# Designing a minibinder against a bacterial DUF4365 protein

A tryptophan flanked by two phenylalanines marked the site on the target, a bacterial DUF4365 domain-containing protein. The structures and outcomes described here were all computed, and none was measured.

Target sequence: MKNLKQKAGHYEIQGETIAKFEFFDHGFNPYSRYLDIEKIDLILRRRQGQQVQYIEVQVKYGTLFNCGSKWEQLNFDLTSWRFFSLEEFSRPVSKDLFLAYVLSHPSGYKGDIFIFPVKVFQKLILASTRVQTKKGPKARMNISHCILDDRWYLRKQNGFTELTKETVLDVTKYRRNFGLKP

Starting 66-residue binder: PKTFDLDMDDDDVEAMEELAAAYSRNGGNIDDPEVRARLERLARRIFGDNPTPKDKQKIVLVIRNG

Computed backbone of the complex, before any changes:
């Protein structure tokens, strides 16, 4: 028996745990913080020759679900839906900060982790539909999988039939981006 | 990008995410019993105990047209 607070805490721990294992498998030594003072969930350590590199990562978690609407199904089999604060993600950030967005299927995690430079994630936030809430504007972020080309897209809006620069942004290069490419 | 106004706190935002997922997995059918129940609960949280059809439509527009 879970209430909403337990469910939210479960997903945060699940996302952080998945991200740690994925980064470990890809040559990083990940460290979790117990105090979330700076909104950084992981610090990744790796050696590069004689030097040690540290990389800071925020972790976010979401779920993937089957697309049900007819317009969605023309291009997509799976989508996600999360709101993110524009205020949280509109602040200047260092170029070395990354966001790991873990998307889990109803049947479990299947490797759908997206690793964005936070500056890229900010651009995705700005391109998304916005809702003004009590806590300020939030971006409605939808990341969807296209079955025809096996690519992943941010949807800039709903209710479209064609994939164009006006309707989507291709985010496939950030899926499993353990190379931390810009 | 489009902008909508809904007077949601963070718990309402989570309920909105769950409503959108229920809407999608039930074939985009706003009349599905699960979808209607979630819509009614969320509307009562946002607009008070007697939300009008117009109040509920504001939520539906974010799901369908945003």
């Amino acid at each position: 028996m879970k209430n909403l607070k337990q469910k939210a805490g479960h997903y945060e721990i699940q996302g952080e745990t998945i991200a740690k294992f994925e980064f470990f498998d890809h040559g990083f030594n990940p460290y979790s913080r117990y105090l979330d003072i700076e909104k950084i969930d992981l610090i990744l350590r790796r050696r590069q020759g004689q030097q040690v590199q540290y990389i800071e990562v925020q972790v976010k978690y979401g779920t993937l679900f089957n697309c049900g609407s007819k317009w969605e199904q023309l291009n997509f089999d799976l989508t996600s839906w999360r709101f993110f604060s524009l205020e949280e993600f509109s602040r200047p950030v260092s170029k070395d900060l990354f966001l790991a967005y873990v998307l889990s299927h109803p049947s479990g995690y299947k490797g759908d982790i997206f690793i964005f430079p936070v500056k890229v994630f900010q651009k995705l936030i700005l391109a998304s539909t916005r809702v003004q809430t009590k806590k300020g504007p939030k971006a409605r972020m939808n990341i969807s999988h296209c079955i025809l080309d096996d690519r992943w897209y941010l949807r800039k809006q709903n209710g479209f039939t064609e994939l164009t620069k006006e309707t989507v942004l291709d985010v496939t290069k950030y899926r499993r981006n353990f190379g931390l490419k810009p | 990008p489009k902008t909508f106004d809904l007077d949601m706190d963070d718990d309402d935002v989570e309920a909105m995410e769950e409503l959108a997922a229920a809407y999608s997995r039930n074939g985009g059918n706003i009349d599905d019993p699960e979808v209607r129940a979630r819509l009614e609960r969320l509307a009562r949280r946002i607009f008070g105990d007697n939300p009008t059809p117009k109040d509920k439509q504001k939520i539906v527009l974010v799901i369908r047209n945003g």

The binder's N-terminal strand paired with target R130 and Q132. Its first helix lay across the aromatic residues, target F65, W81 and F83, while its C-terminus approached target R140 and N158. Every mutation below was made in the binder and compared with the current lead, initially the starting sequence.

## Design 1: D7N/G66T

Loop residue D7 rested against target K134, and the terminal G66 backbone hydrogen-bonded to target T129 and R140. The pair was predicted to weaken binding. N7 kept its contact, but T66 found no stable partner, suggesting that the C-terminus had lost its hold.

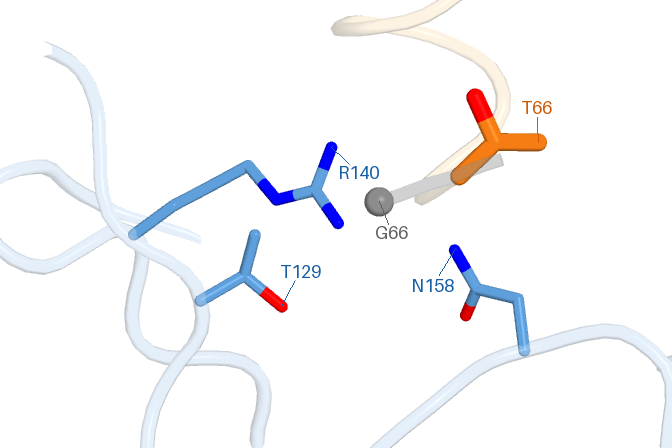
G66T near target T129, R140 and N158, with the old side chain gray, the new one orange and target residues blue. The close-ups each come from a single predicted structure, whose polar contacts are dashed; the text counts only contacts that most of the models share.

## Design 2: K2P/F4A/L6E

K2, F4 and L6 supplied the backbone pairing with target R130 and Q132, and F4 also touched target T129. The calculation strongly disfavored this design and could not place it reliably. Proline lacks an amide hydrogen, and the other mutations removed hydrophobic surface, so any of them might have undermined the strand.

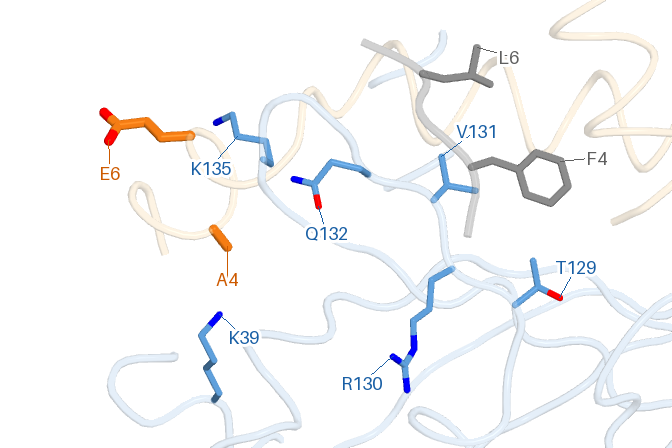
F4A and L6E laid onto the earlier pose, beside target K39, T129, R130, V131, Q132 and K135.

## Design 3: P1S/A21M

P1 grazed target L126 through R130, while A21 in the first helix met target F65. Predicted affinity was lower. S1 hydrogen-bonded to the target S128 backbone and M21 additionally reached target T63, but binder G66 lost its bond to target R140. The added contacts evidently did not compensate.

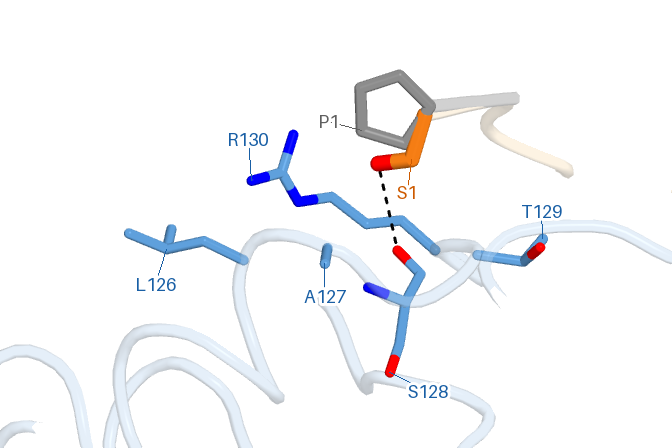
P1S beside target L126, A127, S128, T129 and R130.

## Design 4: F4W/I63V

Strand residue F4 lay against target T129, and the backbone of I63, in the third helix, bonded to target N158. The modelled interface deteriorated. W4 preserved the strand pairing but left T129, while V63 lost its bond and only brushed target W81. The indole may have fitted poorly, or valine may have been too short.

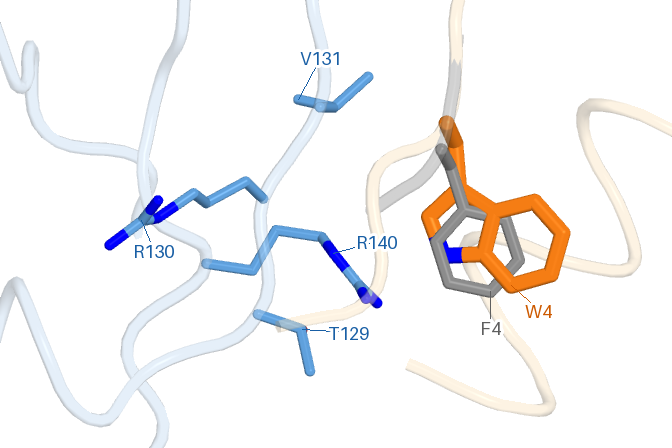
F4W near target T129, R130, V131 and R140.

## Design 5: L6F/S24E

L6 paired with target Q132. S24, in the first helix, touched target F65 and hydrogen-bonded to the backbone of target N66 and G68. This was a much poorer predicted binder, with no dependable binding geometry. A carboxylate beside an aromatic surface could have been costly, as could extra bulk on the strand.

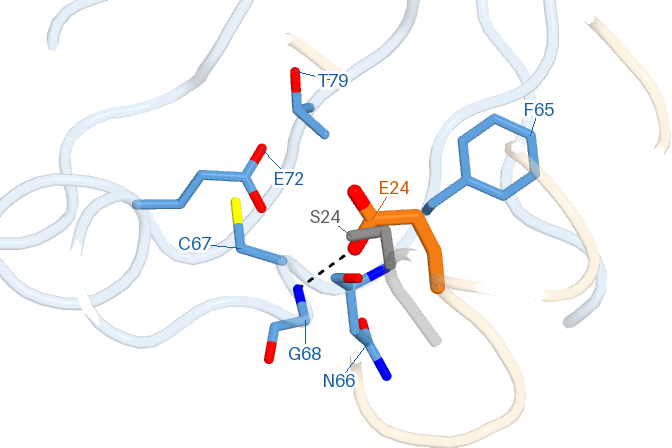
S24E near target F65, N66, C67, G68, E72 and T79.

## Design 6: K2R/I63P

Both original residues bound through their backbones, K2 to target R130 and I63 to target N158. The mutations were predicted to weaken binding greatly, and the binder's position became uncertain. Since arginine conserved the charge, a helix-distorting proline was the likelier cause, although neither was tested alone.

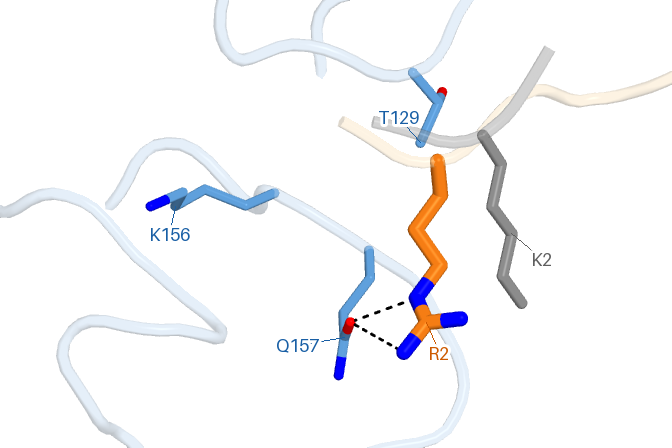
K2R with target T129, K156 and Q157.

## Design 7: D5H/D10W

D5 touched target Q132 from the strand, and D10 in the first helix formed a salt bridge with target K138. Predicted affinity fell sharply, and no trustworthy complex emerged. Removing two acids near a lysine-rich stretch of the target plausibly sacrificed electrostatic attraction.

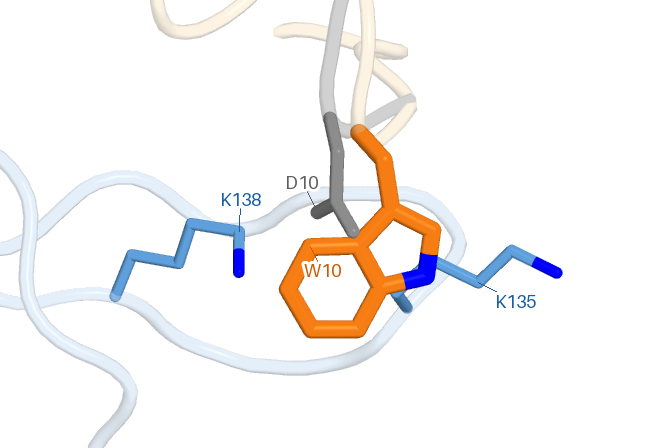
D10W beside target K135 and K138.

## Design 8: F4Y/S24F/N65D

F4 contacted target T129, S24 met target F65 and the adjoining backbone, and tail residue N65 had no consistent partner. The calculation strongly favored the combination, which became the current lead.

Y4 touched both target T129 and V131, and D65 settled against target N158. F24 gave up the serine's hydrogen bonds to nestle against target F65, T79 and W81. Burying a ring in this aromatic patch offered an attractive explanation, but the three contributions could not be separated.

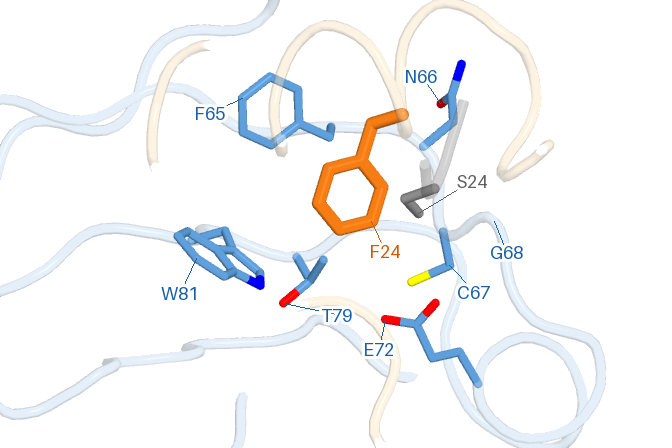
S24F among target F65, N66, C67, G68, E72, T79 and W81.

## Design 9: T3V/Y23H/F24R

T3 lay against target R130, Y23 hydrogen-bonded to target S69, and F24 occupied the aromatic patch. The result was a far poorer predicted binder that could not be positioned with confidence. As with the earlier glutamate, a charge at position 24 may have suited the patch badly, though the other mutations remained suspects.

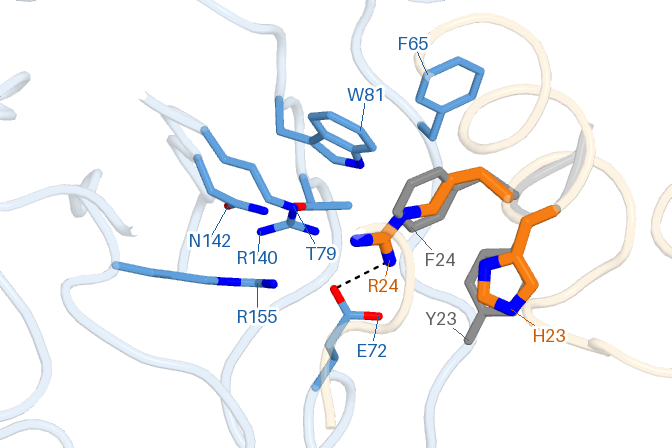
F24R and Y23H with target F65, E72, T79, W81, R140, N142 and R155.

## Design 10: D7N/R64L

D7 touched target K134, while R64 in the third helix only skimmed target S69 and W71. Predicted affinity was higher, and both mutations entered the current lead. N7 retained its contact and the L64 backbone bonded to target N158, although binder Y23 lost its bond to target S69. D7N had also appeared in the disfavored design 1, pointing tentatively to leucine, which may have seated the helix end better.

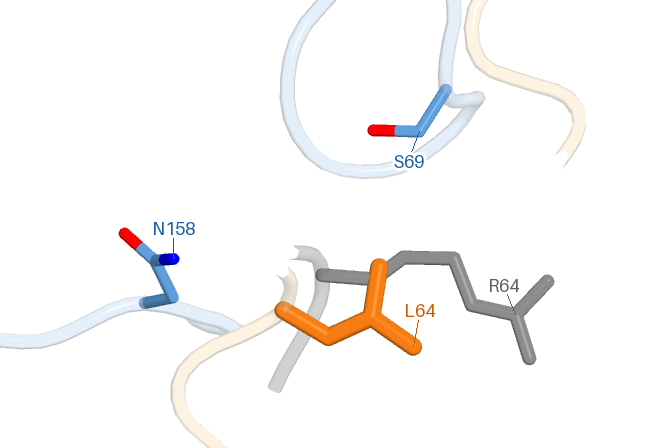
R64L near target S69 and N158.

## Design 11: D5N/G28Y

D5 rested on target Q132, and loop residue G28 had marginal contact with target G68. The modelled interface deteriorated markedly. Y28 spread across target C67, G68, S69 and E72, hydrogen-bonding to G68 and E72. However, N5 drew away from Q132, binder Y4 left target T129, and binder F24 left target T79. The new contacts may have come at the expense of established ones.

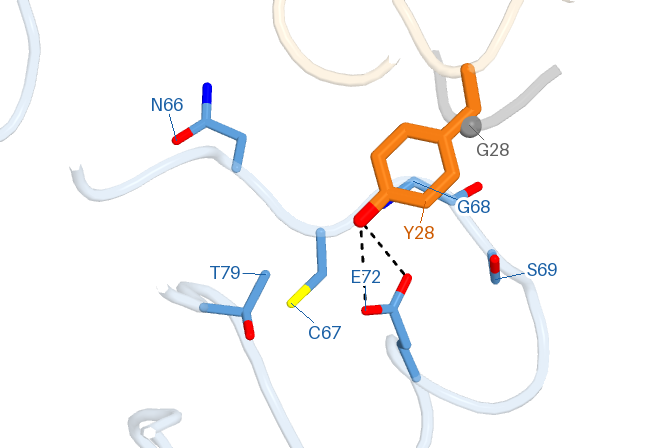
G28Y beside target N66, C67, G68, S69, E72 and T79.

## Design 12: I63L/G66V

By now I63 lay against target W81, and G66 had no lasting contact. These mutations were predicted to strengthen binding and were carried into the current lead. L63 still touched W81 and added a backbone hydrogen bond to it, V66 lightly brushed target W71, N158 and G159, and binder M8 reached target F83. Leucine's different branching may have allowed a closer fit against the tryptophan.

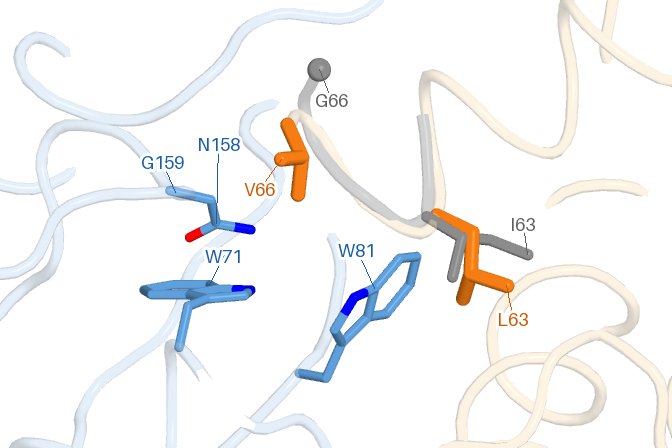
I63L and G66V near target W71, W81, N158 and G159.

## Design 13: L6T/F24W/V66S

L6 paired with target Q132, F24 met target F65, T79 and W81, and V66 grazed target W71, N158 and G159. The design was heavily disfavored by the calculation. T6 and W24 kept the old contacts and added hydrogen bonds to target Q132 and E72, respectively, but S66 had no stable partner. Binder D5 also left Q132, and binder M8 left target F83 and T133, suggesting a loosening around the strand.

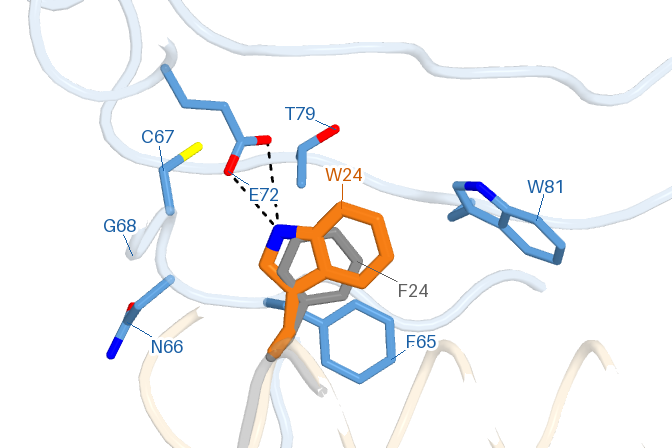
F24W among target F65, N66, C67, G68, E72, T79 and W81.

## Design 14: M16W/V66I

M16 in the first helix covered target W81 and F83, while V66 sat lightly by target W71, N158 and G159. Predicted affinity was much lower. W16 kept both aromatic partners and I66 engaged its neighbors more fully, yet binder E17 and V62 both lost their packing against F83. The larger side chains may have pushed the helices out of position.

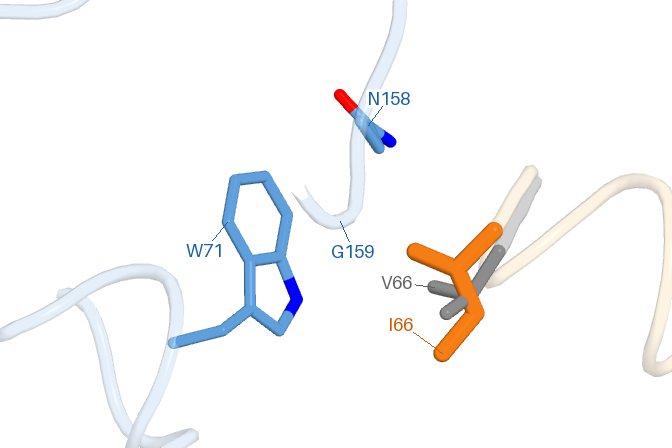
V66I beside target W71, N158 and G159.

## Design 15: A20W/D65N

A20 in the first helix faced target W81. In the current lead, D65 touched target N158, hydrogen-bonded to target T129 and formed a salt bridge with target R140. The mutations were predicted to weaken binding substantially. N65 kept the hydrogen bond but lost the salt bridge. W20 contacted target F65, T79, S80 and W81, while binder M16 and E17 lost W81. Crowding, lost charge or both could have been responsible.

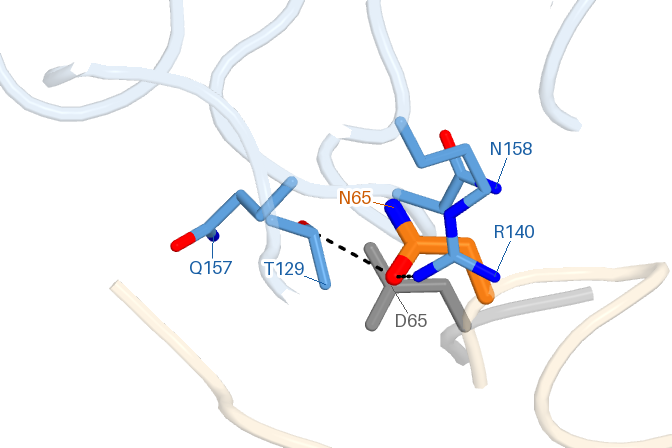
D65N near target T129, R140, Q157 and N158.

## Design 16: E14D/D65E

E14 in the first helix was barely within reach of target L4 and A8, and D65 bridged to target R140. Predicted affinity was essentially unchanged, so the current lead was retained. D14 touched L4, while E65 preserved the salt bridge, reached target Q157 and bonded to the target N158 backbone. Either acid appeared able to serve at position 65.

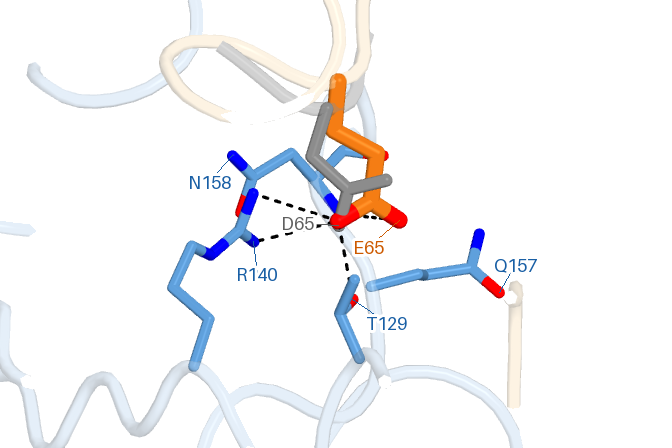
D65E near target T129, R140, Q157 and N158.

## What the predictions favored

Design 12 was the best overall, carrying F4Y/D7N/S24F/I63L/R64L/N65D/G66V. It was a far better predicted binder than the starting sequence, with a confidently modelled interface.

Final sequence: PKTYDLNMDDDDVEAMEELAAAYFRNGGNIDDPEVRARLERLARRIFGDNPTPKDKQKIVLVLLDV

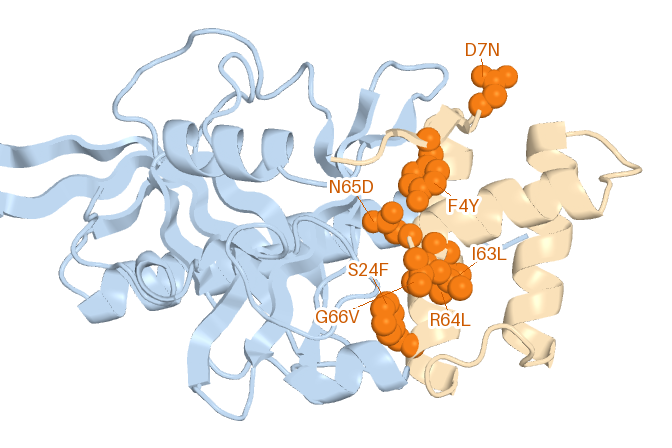
The final complex, with the target pale blue, the binder pale orange and side chains differing from the start shown as orange spheres.

Because mutations were always combined, individual preferences remained inferences. The predictions favored an intact binder strand pairing with target R130 and Q132, with tyrosine at position 4, aspartate at 5 and leucine at 6. Against target F65, W81 and F83, they favored moderate hydrophobic bulk: methionine at 16, alanine at 20 and 21, phenylalanine at 24 and leucine at 63. Leucine at 64 and valine at 66 completed the tail. Binder acids at 10, 18 and 65 complemented target K138, K7 and R140, respectively.

The calculations argued against charge at position 24, proline at 2 or 63, and removal of the acids at 5, 10 or 65. Every design that introduced tryptophan was disfavored, and added contacts often failed to help when established ones were lost.